# Substitutions in a minibinder designed against a Rhodobacterales DUF3168 domain-containing protein

Target sequence: MADGYALELQKALVAALKSSADVSALVAGRIYDHPPDGASLPYIRIGGIVPRPVRAQASRAAILTYSMEVHSRSGGSGRVEATKIGHAVTEALNEREDALASADLAVVQNHWITTTVERNNDGETYSAIVAFEALISG

Starting binder, 86 residues: DIELSEDIYELIELGMELLIHLIKEAKDPEEKRVLRRIFRIFFRAYNNGQVSPSTIRRMKRYVKKLVKIFKKNGDEDLLEILEAIQ

Predicted starting complex, target first:
Amino acid sequence: MADGYALELQKALVAALKSSADVSALVAGRIYDHPPDGASLPYIRIGGIVPRPVRAQASRAAILTYSMEVHSRSGGSGRVEATKIGHAVTEALNEREDALASADLAVVQNHWITTTVERNNDGETYSAIVAFEALISG
Amino acid sequence: DIELSEDIYELIELGMELLIHLIKEAKDPEEKRVLRRIFRIFFRAYNNGQVSPSTIRRMKRYVKKLVKIFKKNGDEDLLEILEAIQ
Repeated sequence: MADGYALELQKALVAALKSSADVSALVAGRIYDHPPDGASLPYIRIGGIVPRPVRAQASRAAILTYSMEVHSRSGGSGRVEATKIGHAVTEALNEREDALASADLAVVQNHWITTTVERNNDGETYSAIVAFEALISG
Repeated sequence: DIELSEDIYELIELGMELLIHLIKEAKDPEEKRVLRRIFRIFFRAYNNGQVSPSTIRRMKRYVKKLVKIFKKNGDEDLLEILEAIQ
């Protein structure tokens, strides 16, 4: 019954990102759970969706945390590209509870926590980790 | 803040269940936003296990309104659920 919260949320997140004009303009639909070898940059990977411990265990409500991992390489300044994509992701998801809801999943709150942009160890790419928290109920 | 009694936990559980039902059924985005805000009040109290007396009074008023909404719709299935919880 409630076993599919993470799966349902992931489906909604993918749909919301794909329907965003700003996200699509930047990553052209390259939104993956598991990116293919040699995936073209930039792309977004959907990070794991992890429940947080709550005292309300008898409740059908859950708090889920997740992240969107932006991967970019941009001539001369990959940090700018990763930052722009991170902003577009945030605009597409932050406080968009109606867009994320379905018949099987009420989304009570979906809010942005933080964005961290770092240069990767390869020296050629940047990552933006855009973190969110969702309060949901089945 | 005071620790929640078993009776207040049951009140909060009823409120959350009714609110989720209404959130899923609501068609008006404004109604959904209001219902979500109310749900967060209930969930925070439930998860924390304590809350101010004024918030308890608010939650009681919300449950009273929620029950009235279900009775107004005349939905006997929903009334049966409410009676079973009481």

The site on the target combined nonpolar strand residues (Ala61, Ile63, Ala106, Val108, Leu135), a loop bearing Arg55 and Arg60, and the acidic helical pair Glu97 and Asp98. The binder approached it with helices 1 and 2. All structures and binding effects described here were computed, and none was measured. Each mutant was compared with its parent, the best design up to that point.

## Glu17→Asp/Leu18→Arg/Asn47→Gln

Binder Glu17 and Leu18, in helix 1, had no stable contacts. Asn47, in helix 2, touched target Val54 and hydrogen-bonded to the backbone of Arg55 and Ala56.

The predicted effect was positive, and this mutant became the parent. The longer Gln47 lay against both Val54 and Arg55, keeping the Arg55 backbone bond, although binder Asn48 lost its own. Asp17 grazed target Arg60, while Arg18 made no contact. Either closer loop packing or an acid near Arg60 may have helped.

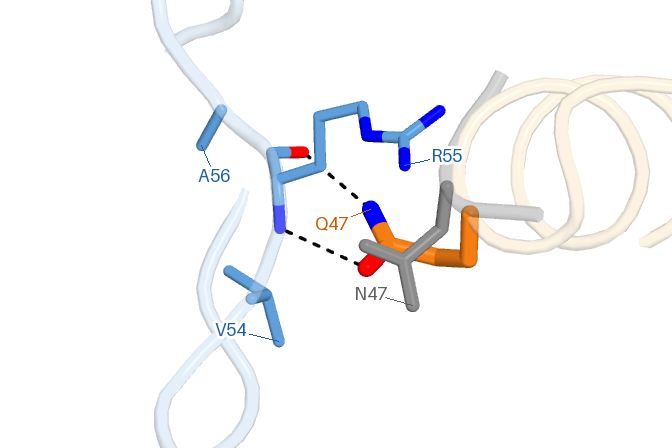
Asn47→Gln beside target Val54, Arg55 and Ala56, with the old side chain gray, the new one orange and target residues blue. Each close-up shows one of several predicted models, with close polar atoms joined by dashes; the text follows the consensus of the predictions, so the two can differ.

## Ile20→Val/Arg40→Tyr/Tyr46→Asn

Binder Ile20 rested on target Ala106 and Ser137, Arg40 on Val108 and Gln109, and Tyr46 on Arg55 and Ala56.

Together the substitutions had a negative predicted effect. Val20 kept only Ser137, Tyr40 kept only Gln109, and Asn46 merely brushed the loop. Thinner packing probably outweighed the new contacts of binder Lys24 with target Leu105 and Gly138.

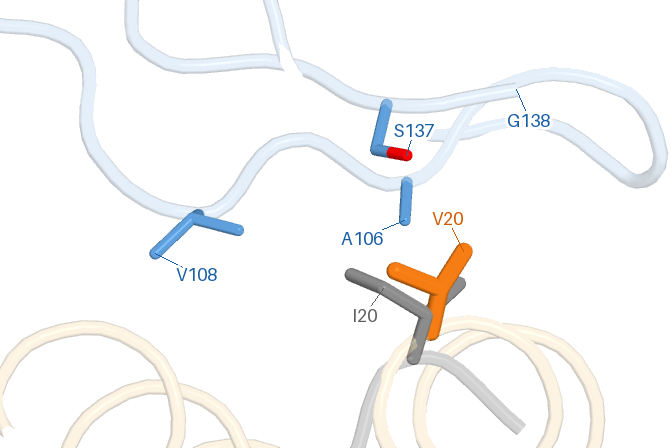
Ile20→Val with target Ala106, Val108, Ser137 and Gly138.

## Ile23→Leu/Arg36→Lys/Arg40→Glu

Binder Ile23 skimmed target Val108. Arg36 lay along Glu97 and Val108 and formed a salt bridge with Asp98, while Arg40 covered Val108 and Gln109.

The effect was predicted to be negative. Lys36 preserved the salt bridge but lost Glu97, Glu40 hydrogen-bonded to Gln109 but left Val108, and Leu23 grazed Ala106. Positive charge alone may not replace arginine's broad guanidinium group.

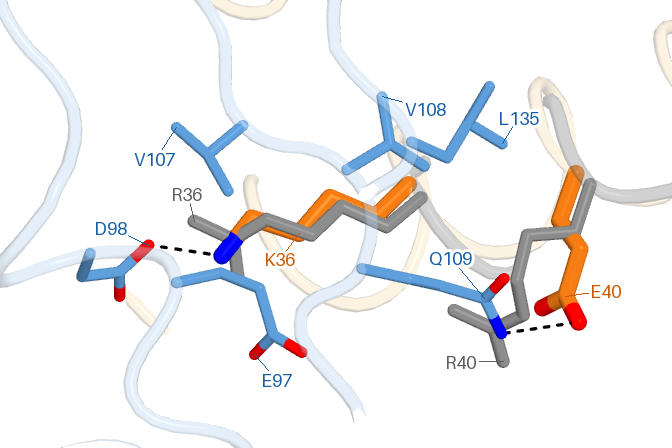
Arg36→Lys/Arg40→Glu with target Glu97, Asp98, Val108 and Gln109.

## Lys24→Glu/Arg40→Leu/Tyr46→Ala

Binder Lys24 touched target Ala106 and hydrogen-bonded to the Gly138 backbone, despite the like charge of nearby Arg60. Arg40 contacted Val108 and Gln109, and Tyr46 contacted Arg55 and Ala56.

A strongly negative effect was predicted, and the binder could not be placed reliably. Glutamate cannot donate the hydrogen bond that lysine did, and alanine lacks tyrosine's ring, so several losses may have added up.

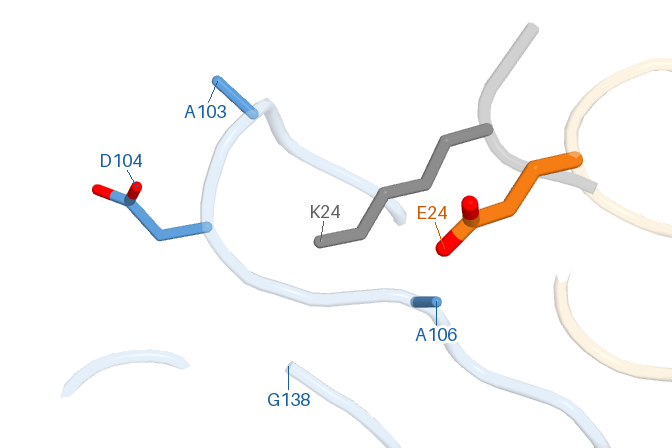
Lys24→Glu with target Ala103, Asp104, Ala106 and Gly138.

## Arg36→Tyr/Phe39→Ile/Phe43→Trp

Besides the Arg36 salt bridge, this mutant altered the nonpolar center of helix 2. Binder Phe39 sat on target Ala61, Val108 and Leu135, and Phe43 on Val54, Ala61, Ile63 and Leu135.

The predicted effect was strongly negative, with no dependable binding orientation. Branched isoleucine and bulky tryptophan may have fitted the patch poorly, though the missing charge at position 36 could also have been responsible.

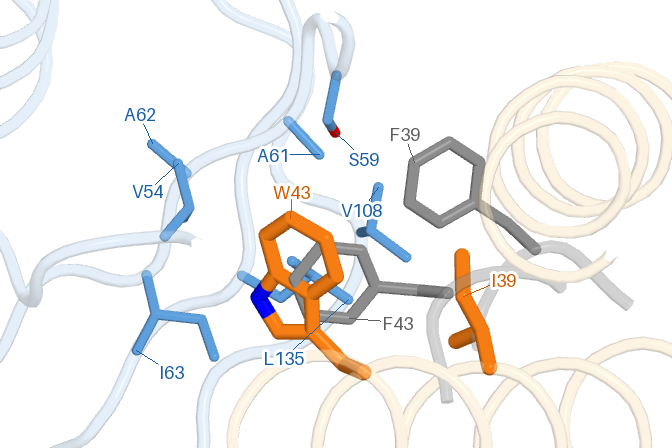
Phe39→Ile/Phe43→Trp with target Val54, Ala61, Ile63, Val108 and Leu135.

## Glu13→Phe/Arg36→Met/Phe43→Arg

Binder Glu13 touched target Ala58, Arg36 paired with Asp98, and Phe43 covered Ile63 and Leu135.

This combination gave a large negative predicted effect and an uncertain complex. Methionine cannot form a salt bridge, and arginine at position 43 would probably bury a charge against nonpolar side chains.

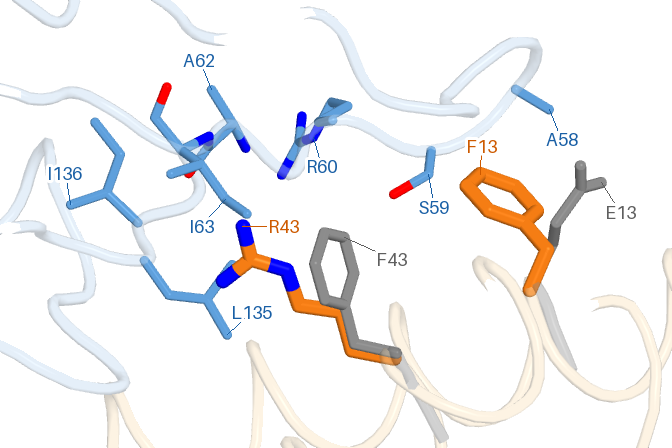
Phe43→Arg/Glu13→Phe, superimposed on the parent's pose, with target Ala58, Ser59, Arg60, Ile63 and Leu135.

## Tyr9→Ser/Asp17→Met/Arg36→Lys

Binder Tyr9, in helix 1, lay against target Arg55 and hydrogen-bonded to it. Asp17 grazed Arg60, and Arg36 paired with Asp98.

The predicted effect was markedly negative, and the binder settled in a different position. Ser9 made no lasting contact, Met17 met target Val50, and Lys36 only brushed Ile113 and Thr114. Weakening several polar anchors at once probably left the original orientation poorly specified.

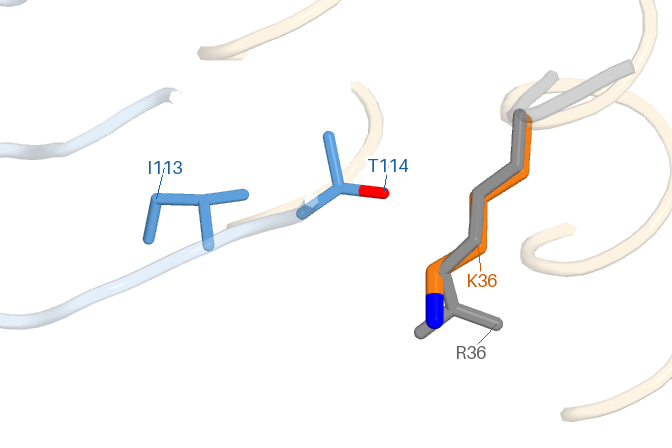
Arg36→Lys, with the parent superimposed on the mutant's pose, beside target Ile113 and Thr114.

## Tyr9→Arg/Asp17→Ser/Gln47→Asn

All three binder residues faced the target loop: Tyr9 and Gln47 engaged Arg55, and Asp17 approached Arg60.

Their replacement was predicted to have a negative effect. Arg9 made no stable contact, Asn47 retained only Val54, and Ser17 still grazed Arg60. New hydrogen bonds from binder Glu13 to target Ser59 apparently did not offset the looser hold on Arg55, which would also tend to repel an arginine at position 9.

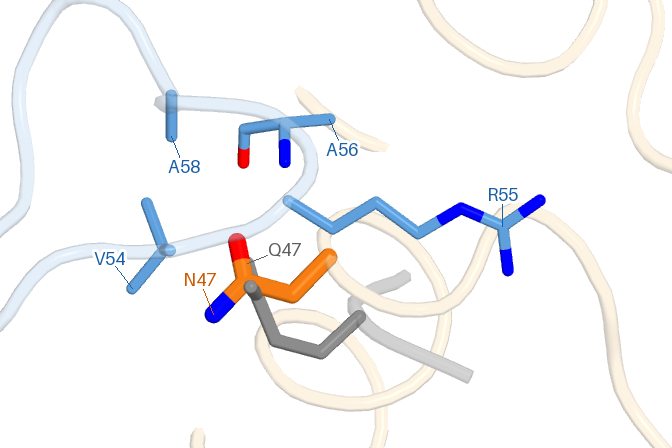
Gln47→Asn with target Val54, Arg55, Ala56 and Ala58.

## Ile23→Tyr/Phe39→Leu

Binder Ile23 lay at the edge of target Val108, while Phe39 covered Ala61, Val108 and Leu135.

The prediction was a strongly negative effect, with no trustworthy placement. Leucine may have underfilled the space of the phenyl ring, or the larger Tyr23 may have crowded the strand.

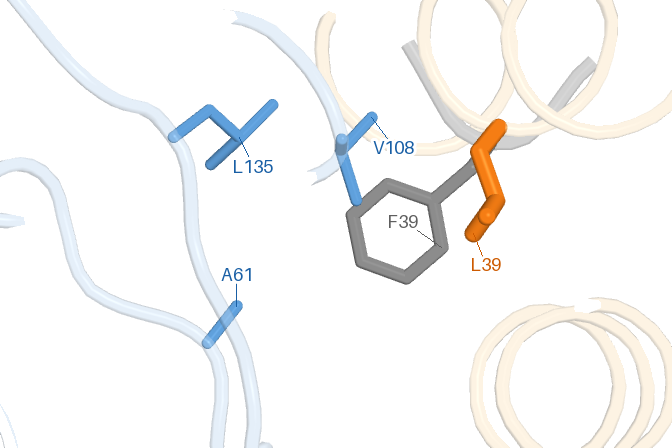
Phe39→Leu, superimposed on the parent's pose, with target Ala61, Val108 and Leu135.

## Lys24→Arg/Lys32→Leu/Phe39→Arg

Binder Lys24 bonded to the target Gly138 backbone, Lys32 lightly touched Asp98, and Phe39 occupied the nonpolar patch.

Here the predicted effect was large and negative, and the docking was unresolved. A charged residue against Val108 and Leu135 was the likeliest cause, although Arg24 and Leu32 were not tested separately.

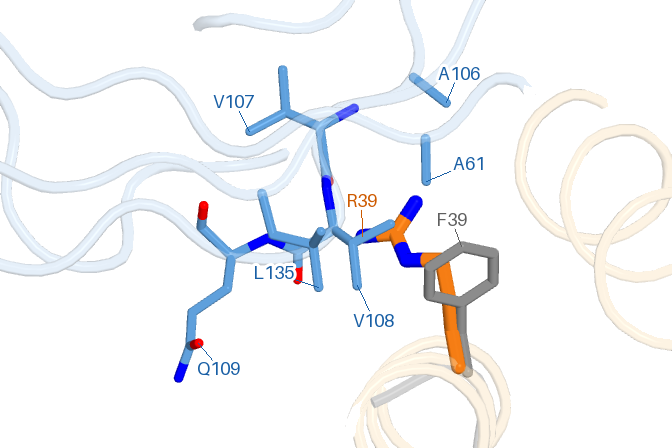
Phe39→Arg, superimposed on the parent's pose, with target Ala61, Val108 and Leu135.

## Ile20→Gly/Glu83→Lys

Binder Ile20 rested on target Ala106 and Ser137, whereas Glu83, in helix 4, had no stable contact.

The pair had a positive predicted effect and was carried into the new parent. Gly20 hardly reached the target, and Lys83 made no contact. However, binder Asp17 now lay against Arg60, Ile23 against Ala106, and Glu6 formed a salt bridge with Arg55, although Gln47 let go of that arginine. Removing the side chain may have let helix 1 sit closer. Valine, which retains isoleucine's branch, would have offered little such room.

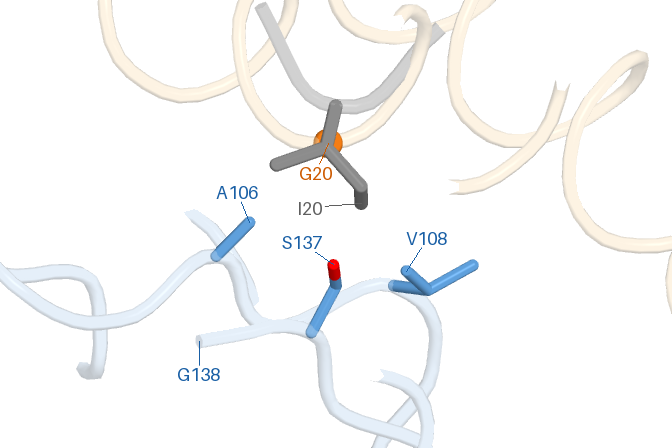
Ile20→Gly with target Ala106, Val108, Ser137 and Gly138.

## Glu3→Ile/Lys68→Arg/Glu76→Lys

These binder residues, in the N-terminal loop, helix 3 and helix 4, had no persistent target contacts.

The predicted effect was essentially neutral, and the parent was retained. The replacements likewise stayed out of the interface, which probably explained the lack of change.

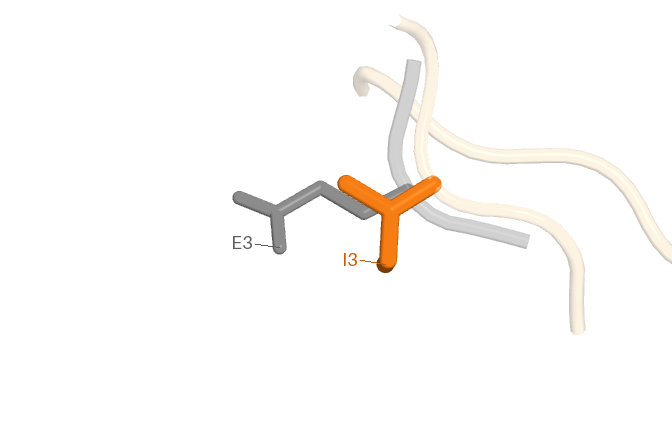
Glu3→Ile, with no target residue near enough to be drawn.

## Glu10→Ser/Arg36→Asn

Binder Glu10 had no stable contact. Arg36 touched target Glu97 and Val108, paired with Asp98 and hydrogen-bonded to the Val107 backbone.

A negative effect was predicted. Ser10 remained unengaged. Asn36 touched Val108 and bonded to its backbone but reached neither acid. Binder Gln47 regained Arg55 as Glu6 lost it. The short, neutral side chain at position 36 most plausibly accounted for the decline.

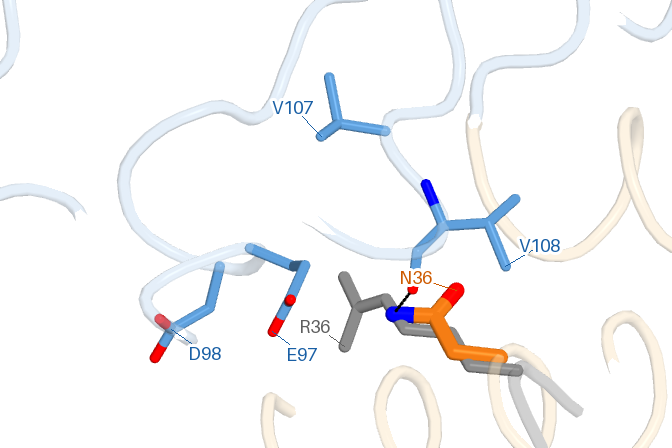
Arg36→Asn with target Glu97, Asp98, Val107 and Val108.

## Asp7→Lys/His21→Asp/Asp75→His

None of these binder residues, Asp7 and His21 in helix 1 or Asp75 in helix 4, contacted the target consistently.

The predicted effect proved positive, making this mutant the parent. Asp21 formed a salt bridge with target Arg60, as did Asp17 one helical turn away. Lys7 and His75 made no contact, and the bridge from binder Glu6 to Arg55 disappeared. Flanking Arg60 with carboxylates was the probable benefit, though Asp21 was not tested alone.

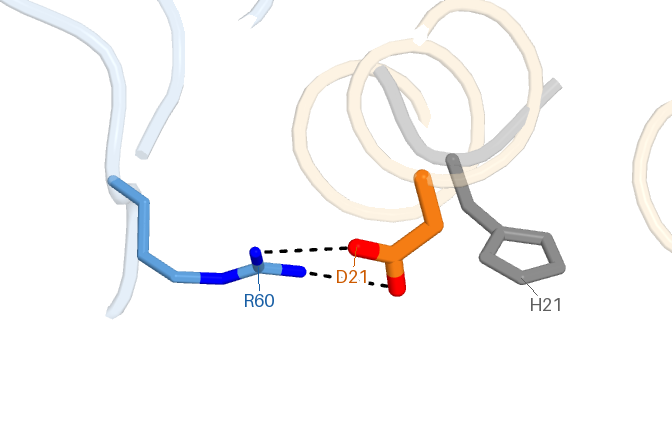
His21→Asp with target Arg60.

## Asp17→Ser/Lys24→Tyr/Phe43→Leu

Binder Asp17 held target Arg60 through a salt bridge and backbone hydrogen bonds. Lys24 lay along Asp104, Leu105 and Ala106 and bonded to Gly138, and Phe43 covered Val54, Ile63 and Leu135.

The effect was predicted to be sharply negative, with no credible binding mode. Losing either charge or shrinking the nonpolar contact could have been responsible.

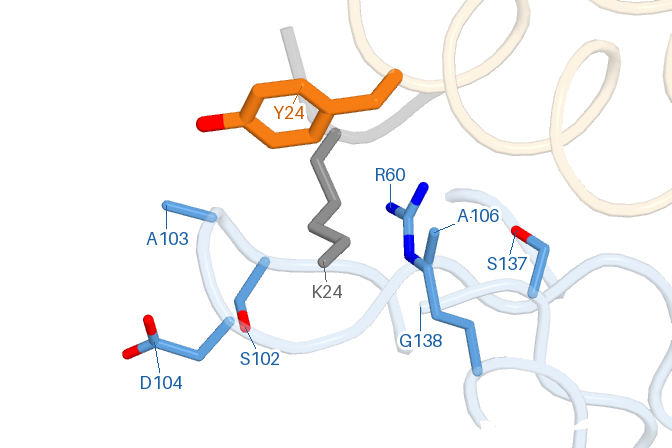
Lys24→Tyr with target Arg60, Asp104, Ala106 and Gly138.

## Arg36→Glu/Arg40→Phe

Binder Arg36 engaged the target's acidic pair and Val107 backbone, and Arg40 touched Gln109.

The predicted effect was strongly negative. Phe40 kept the Gln109 contact, and binder Glu13 gained a bond to the Ala58 backbone. Glu36 still touched Val108 but lost the salt bridge and sat near Glu97, suggesting that repulsion had replaced attraction.

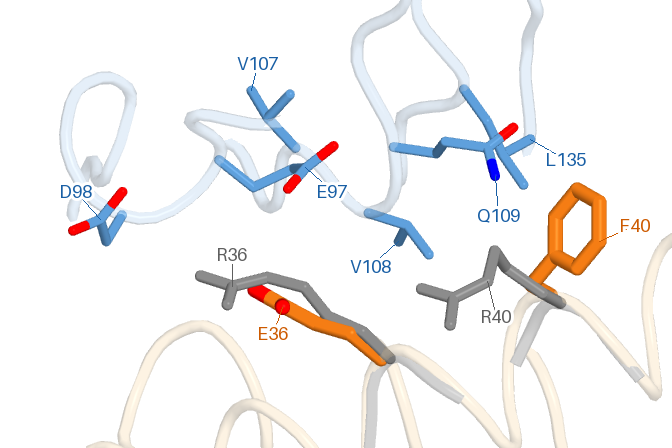
Arg36→Glu/Arg40→Phe with target Glu97, Asp98, Val108 and Gln109.

## Final design and preferences of the target

The best design carried Asp7→Lys/Glu17→Asp/Leu18→Arg/Ile20→Gly/His21→Asp/Asn47→Gln/Asp75→His/Glu83→Lys. Its interface was modelled with confidence, and the combined predicted effect relative to the start was strongly positive.

Final sequence: DIELSEKIYELIELGMDRLGDLIKEAKDPEEKRVLRRIFRIFFRAYQNGQVSPSTIRRMKRYVKKLVKIFKKNGHEDLLEILKAIQ

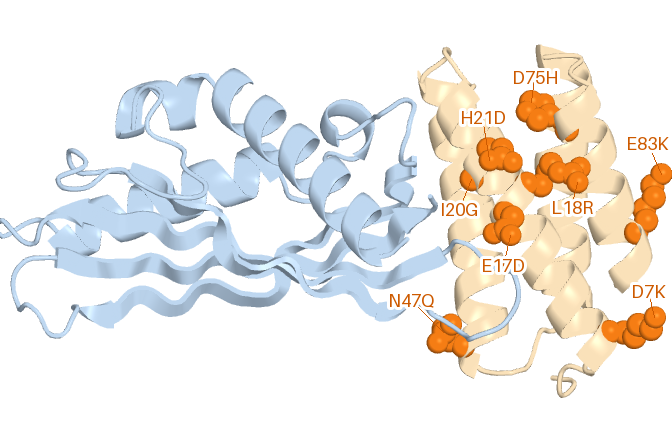
The final complex, with the target pale blue, the binder pale orange and side chains differing from the start as orange spheres.

The predictions favored phenylalanine at binder positions 39 and 43, over the nonpolar patch around target Leu135, and arginine at 36, reaching Glu97 and Asp98. Along helix 1, they favored aspartates at 17 and 21 for Arg60, glycine at 20 opposite Ala106 and Ser137, and lysine at 24 for the Gly138 backbone. Tyrosines at 9 and 46 suited Arg55, and Arg40 suited Gln109.

They disfavored charged or reshaped side chains on the nonpolar patch, any tested replacement of Arg36 or Lys24, and loss of the rings beside Arg55. Because substitutions always came in groups, each single-position preference remained an inference.